Designing a minibinder against a TraI C-terminal domain

The target is a putative conjugal transfer nickase/helicase TraI C-terminal domain-containing protein from Pseudomonadota. Its site spans a glutamine-rich helical stretch, a partly hydrophobic loop and an arginine-bearing strand. All structures and binding outcomes here are computed predictions, with nothing measured experimentally.

Target: MEASALAAKEKPSGEHFMSWLKQGIQSRKLIINDAKALVHTVADTVFLVSPGVFHRYAQEHPQIAAWAKEDQQQDWQWVQKLFEKLQLHRKQPNGLNIWTCEVTGPRKSRRLHGYLLQGSSNLFDETPSNYPYLVVKET

Starting 94-residue binder: MQEAYKYLQEIEEELADDFDVSGYQYTEYDIYVFEAEYDKDNKKRAKKIIRKVKKKLKKLLGDDYAVKIVRETPTEVALAFAPKSNESLIKLIV

In silico complex, binder last:
């Protein structure tokens, strides 16, 4: 009962992905607001770096490779679509789901692509200060 | 399709020492973007590589996909592919 029920409830889902993010941040397994972070705070909300955040989840849940292969997708692409079904993200005015941010490094700026959440409460009880090196690019 | 992604992963690994390489996808139109940043000294090499990648992707993806170089600067190249039905939408990500 217990092992079988746990296996069934651990099937990857958008809800599990969000819970995994929250738990990872709380335990400090997933760092935030750092040069190598996959989660940042910007514009008073959360930015999830794509595809890195989905890759990390897929790497920790290798069973999704079979479902992704059946759908003719990469494992991280399958996770990306599960996340989008939750409709927790903001859309750009042109309808695109992915935002571009510019991150300022010591020598040059780089682009990051990813999702802005509609709000931060899914991941934080108290939202951290915005990461000062990251700016959402207007389109 | 799986062959194109595998090829791009191999290119990403090959270039990792000298280039900042990433791939990402706009799911709403099945547009995949492969981009590489480099310092100016690698401009000539990057230009050669992105054209090789474009040619290989056209072969692997076949006639049902459009493959376009969407950005070429002294420090950056980017290439996108999408189903031909969405070719005109590639302009949204320039």

Edited residues belong to the binder, and their contact partners to the target. The baseline is the best design so far, and changes only where stated.

We begin with Y5A/E28K. Helical Tyr5 lies against Gln74 and hydrogen-bonds to Gln77. Glu28, in a loop near the like-charged Glu84, touches Leu96 and bonds to the Asn97 backbone. The variant is likely a far poorer binder than the baseline. No reliable complex emerges, so the lost ring and the reversed charge are both suspects.

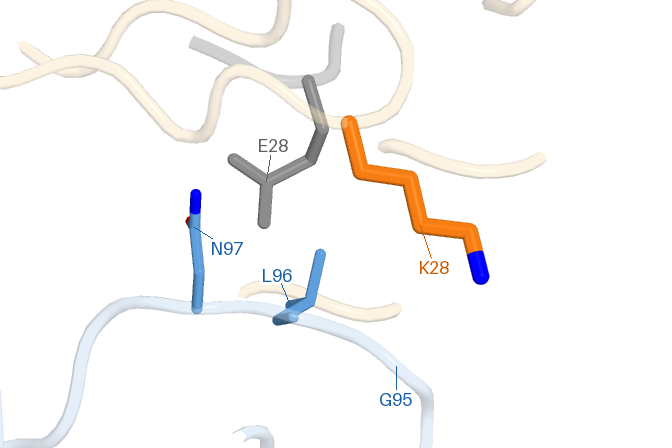
E28K beside target Gly95, Leu96 and Asn97, with the old side chain gray, the new orange and the target blue. Here and below, any dashes link polar atoms that lie close in one sampled model; the text goes by what most predictions agree on, which may be fewer bonds.

T27D/E28F pairs that glutamate with Thr27, which meets Gln80 and Lys81 and hydrogen-bonds to Glu84. Predicted binding is judged far worse. The binder's placement is again uncertain; aspartate may repel Glu84, and phenylalanine has no side-chain hydrogen bonds to offer.

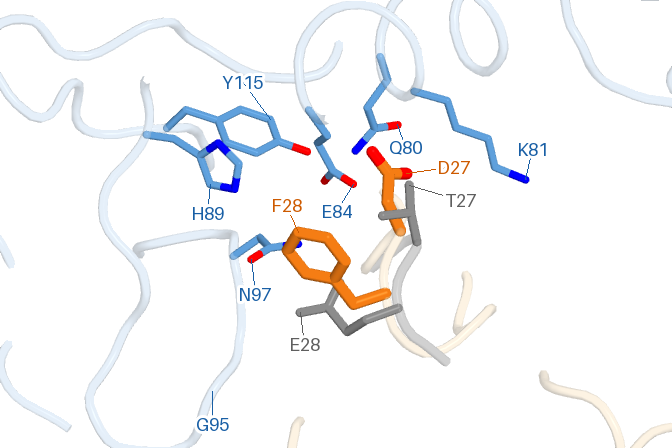
T27D/E28F overlaid on the baseline's pose, near target Gln80, Lys81, Glu84 and Asn97.

D20E lengthens a first-strand aspartate that grazes Arg110. The complex is likely no different in strength from the baseline's. Glu20 forms a salt bridge with Arg110, perhaps worth little between such flexible side chains.

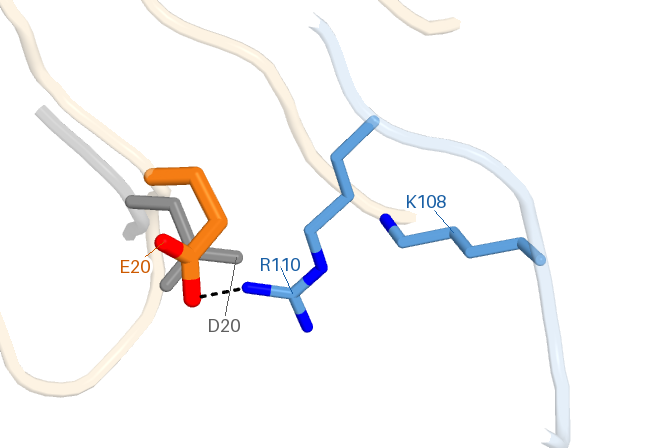
D20E with target Lys108 and Arg110.

Y24F/E37Q edits two strands, where Tyr24 hydrogen-bonds to His113 and Glu37 rests against Arg110. This is likely a better binder, and becomes the baseline. Phe24 stays against His113 without the bond, and Gln37 stays against Arg110. The hydroxyl seems dispensable, but these contacts do not explain the gain.

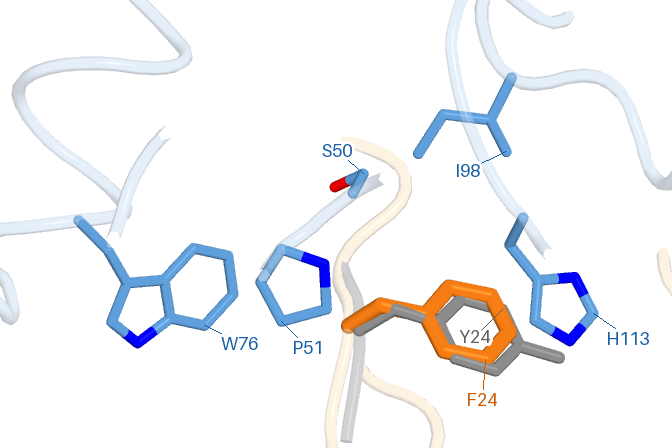
Y24F among target Pro51, Trp76, Ile98 and His113.

Y26F/Y32F takes the hydroxyls from two strand tyrosines, Tyr26 against Leu96 and Ile98, and Tyr32 against Trp76. Binding is predicted to be about equivalent. Both rings keep their partners, suggesting that hydrophobic contact is what counts here. The binder's Asp39 also gains salt bridges to Lys108 and Arg110.

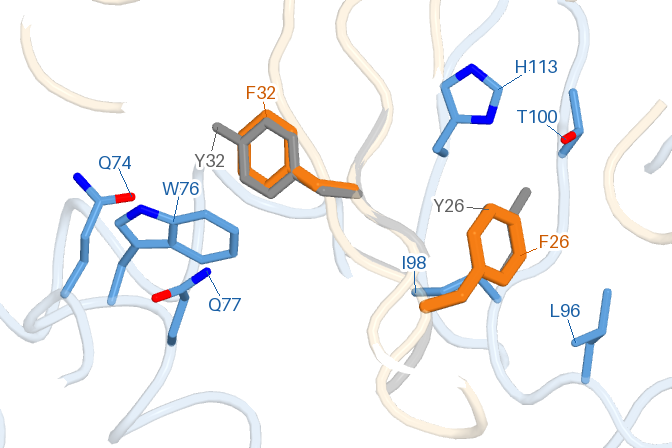
Y26F/Y32F with target Trp76, Leu96 and Ile98.

E28N shortens and neutralizes Glu28, which now bonds to both the side chain and backbone of Asn97. The complex is likely looser. Asn28 still touches Asn97 but bonds to the Gly95 backbone instead, and leaves Leu96, which the binder's Leu92 picks up. Glutamate's reach or charge apparently outweighs any repulsion from Glu84.

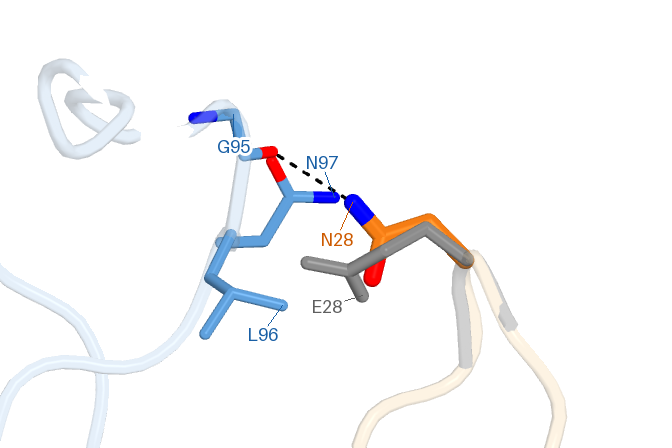
E28N with target Gly95, Leu96 and Asn97.

Y26R/E28N combines that edit with replacing the ring against Leu96 and Ile98. This is likely a far poorer binder. Arg26 leaves the hydrophobic patch to pair with Glu84, close to the like-charged Lys81, while Asn28 bonds to the Gly95 and Asn97 backbones. The binder's Phe24 shifts from His113 to Trp76, and its Gln25 loses bonds to Gln77 and Gln80. Since E28N alone costs less, arginine probably adds damage by displacing the strand.

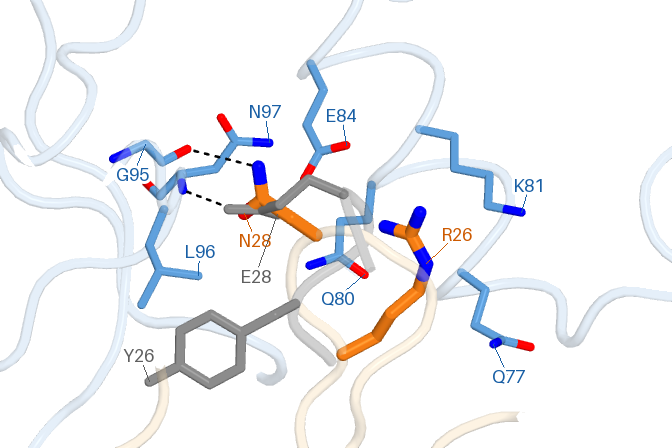
Y26R/E28N with target Lys81, Glu84, Leu96 and Asn97.

Y29E puts an acid in place of a loop tyrosine touching Leu96. Predicted binding is judged better, and the edit is carried forward. Glu29 still meets Leu96, joined by Leu92 and Ile93 of the binder's third helix. Glu28 trades its Leu96 contact and Asn97 backbone bond for a salt bridge with Lys91. Removing the ring may make room for this rearrangement.

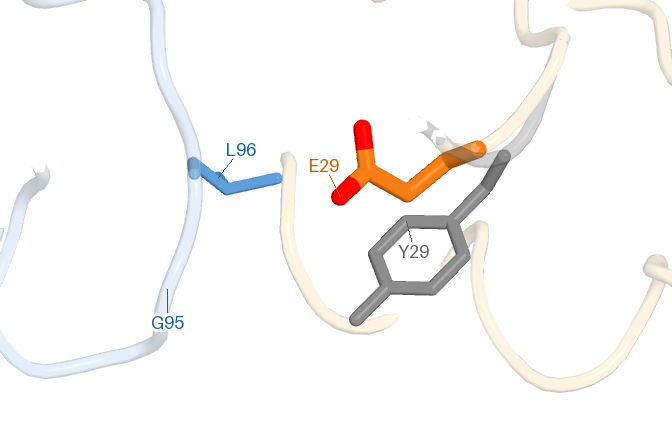
Y29E with target Gly95 and Leu96.

E35L replaces a second-strand glutamate that lies against His113 and hydrogen-bonds to it. The complex is likely far looser. It cannot be modelled with confidence, but leucine's inability to bond to the histidine is a plausible cause.

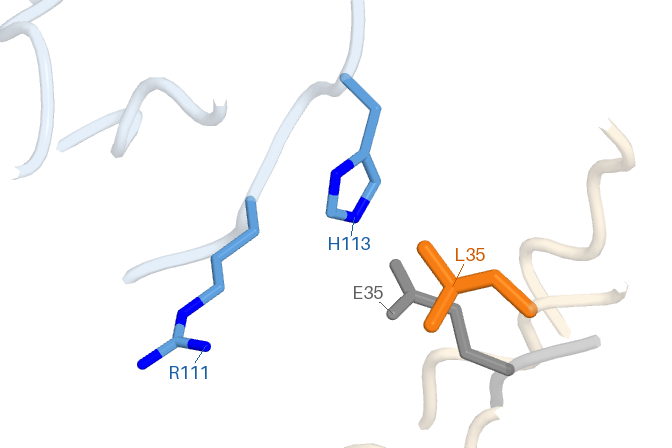
E35L with target Arg111 and His113.

Q2M/Q9N alters the first helix, where Gln2 only brushes Gln72, Gln73 and Gln74, and Gln9 has no lasting partner. This is likely a better binder, and becomes the baseline. Met2 settles against Gln73 and Asn9 hydrogen-bonds to Gln74; either could help seat the helix. The binder's Gln25 also strengthens its ties to Gln77 and Gln80, and its Asp20 switches from Lys108 to Arg110.

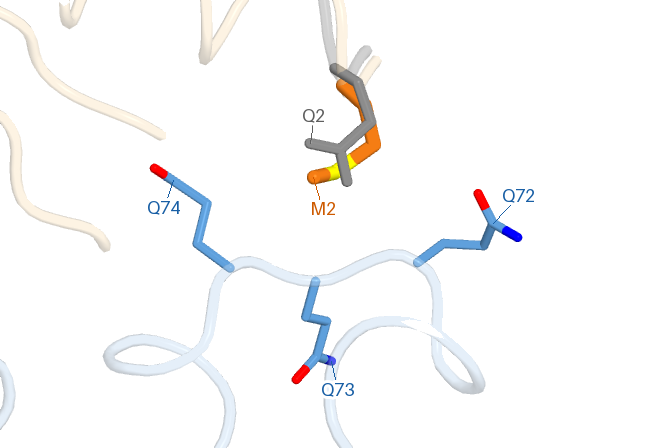
Q2M with target Gln72, Gln73 and Gln74.

S22D/E28N changes first-strand Ser22, which skims Pro51, and Glu28, now paired with Lys91 and bonded to Asn97. Predicted binding is judged far worse. Asp22 presses against Pro51, Asn28 keeps only a faint touch on Asn97, and the binder's Gln25 loses its Trp76 and Gln80 side-chain contacts. The missing salt bridge probably contributes, as may a charge placed against proline.

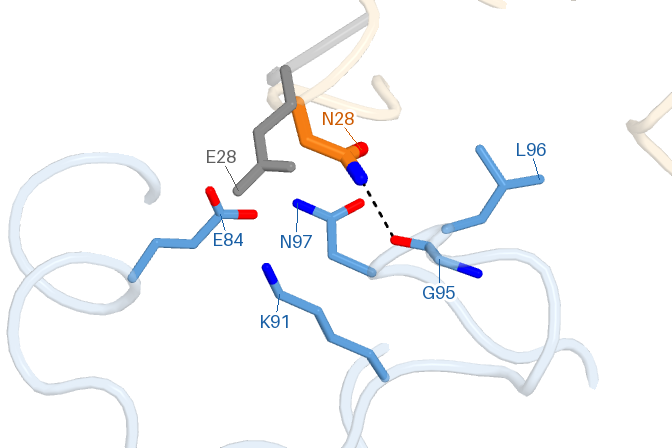
E28N with target Glu84, Lys91 and Asn97.

Y38F edits a loop tyrosine with no consistent target partner. The modelled complex is about as tight as the baseline's. Phe38 has no regular partner either, which probably explains the indifference.

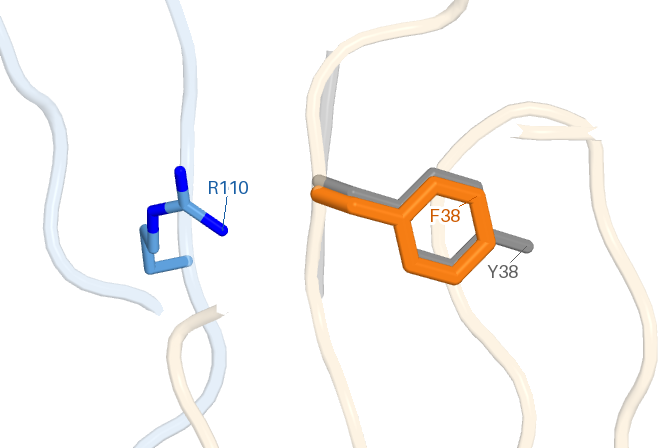
Y38F with target Arg110.

T27Q/I93L changes the threonine bonded to Glu84 and the isoleucine against Leu96. This is likely a poorer binder. Gln27 bonds to Gln73 and the Gln77 backbone instead of Glu84, the binder's Gln25 loses its hold on the Gln80 side chain, and Leu93 scarcely reaches Leu96. Either the redirected bonding or the looser packing could be responsible.

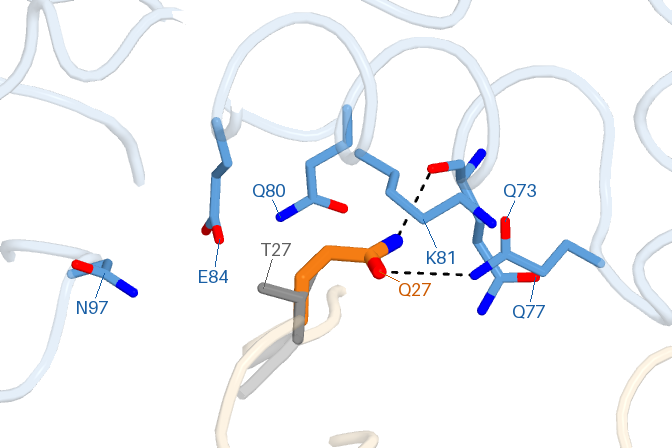
T27Q with target Gln73, Gln77, Gln80 and Glu84.

Y32R/E76A replaces the ring against Trp76 and a fourth-strand glutamate paired with Arg111. Predicted binding is judged worse. Arg32 only grazes Gln77, and Ala76 finds no partner. The binder's Val94 gains a backbone bond to Arg111, but its Asn9 and Ile93 lose Gln74 and Leu96. Aromatic packing and a salt bridge vanish together, and both may matter.

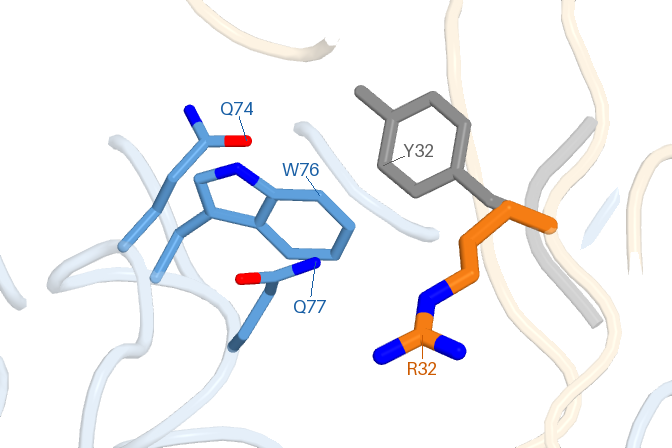
Y32R with target Gln74, Trp76 and Gln77.

L92W enlarges a third-helix leucine resting against Leu96. The complex is likely looser. Trp92 makes only glancing contact with Asn94 and Leu96, while the binder's Ile93 loses Leu96 and its Gln25 loosens from Gln80. The indole is probably too bulky to fit as leucine does.

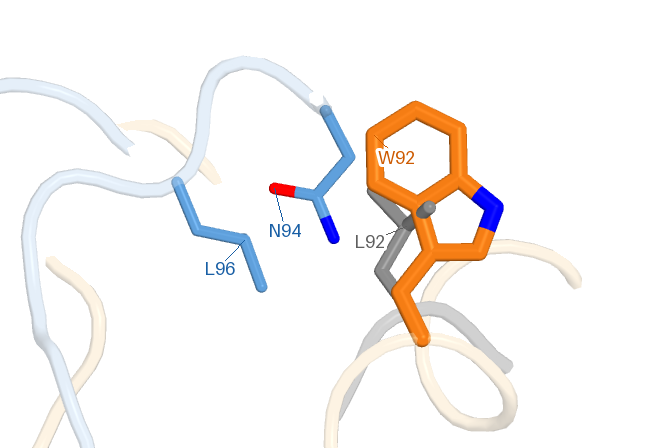
L92W with target Asn94 and Leu96.

D39N/L92A shrinks that leucine and neutralizes loop residue Asp39, which pairs with Lys108. This is likely a poorer binder. Asn39 loses its partner, Ala92 hardly reaches Asn94 or Leu96, and a hydrogen bond to Gln80 passes from the binder's Gln25 to its Thr27. Lost charge, lost packing or both could account for the decline.

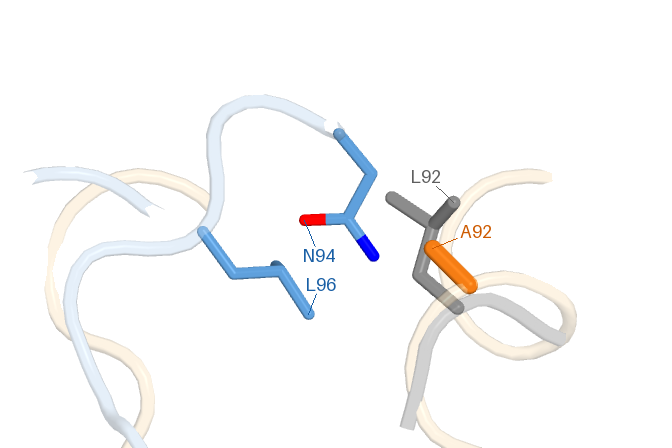
L92A with target Asn94 and Leu96.

The best design overall carries Q2M/Q9N/Y24F/Y29E/E37Q. It has a confidently modelled interface and is predicted to bind far better than the start.

Final binder: MMEAYKYLNEIEEELADDFDVSGFQYTEEDIYVFEAQYDKDNKKRAKKIIRKVKKKLKKLLGDDYAVKIVRETPTEVALAFAPKSNESLIKLIV

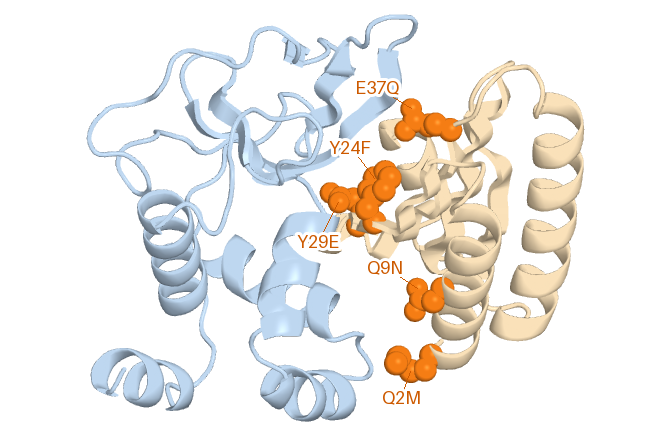
The final complex, with the target pale blue, the binder pale orange and the changed side chains as orange spheres.

The predictions favor aromatic rings at binder positions 24, 26 and 32, against target His113, Leu96/Ile98 and Trp76, with hydroxyls optional. Around target Leu96 they favor the aliphatic Leu92 and Ile93, with glutamate rather than tyrosine at 29. The clearest polar preferences are binder Glu35 for His113 and Glu28 for Lys91 and Asn97.

Less well isolated are the binder's Met2, Tyr5, Asn9, Gln25 and Thr27, which engage the target's glutamine-rich stretch and Glu84. The same holds for Gln37 and the acids at 20, 39 and 76, which face target Lys108, Arg110 and Arg111, though lengthening Asp20 brings no predicted benefit. The predictions argue against leucine at 35, asparagine at 28 and tryptophan at 92 and, on the evidence of paired edits, against arginine in place of the rings at 26 or 32.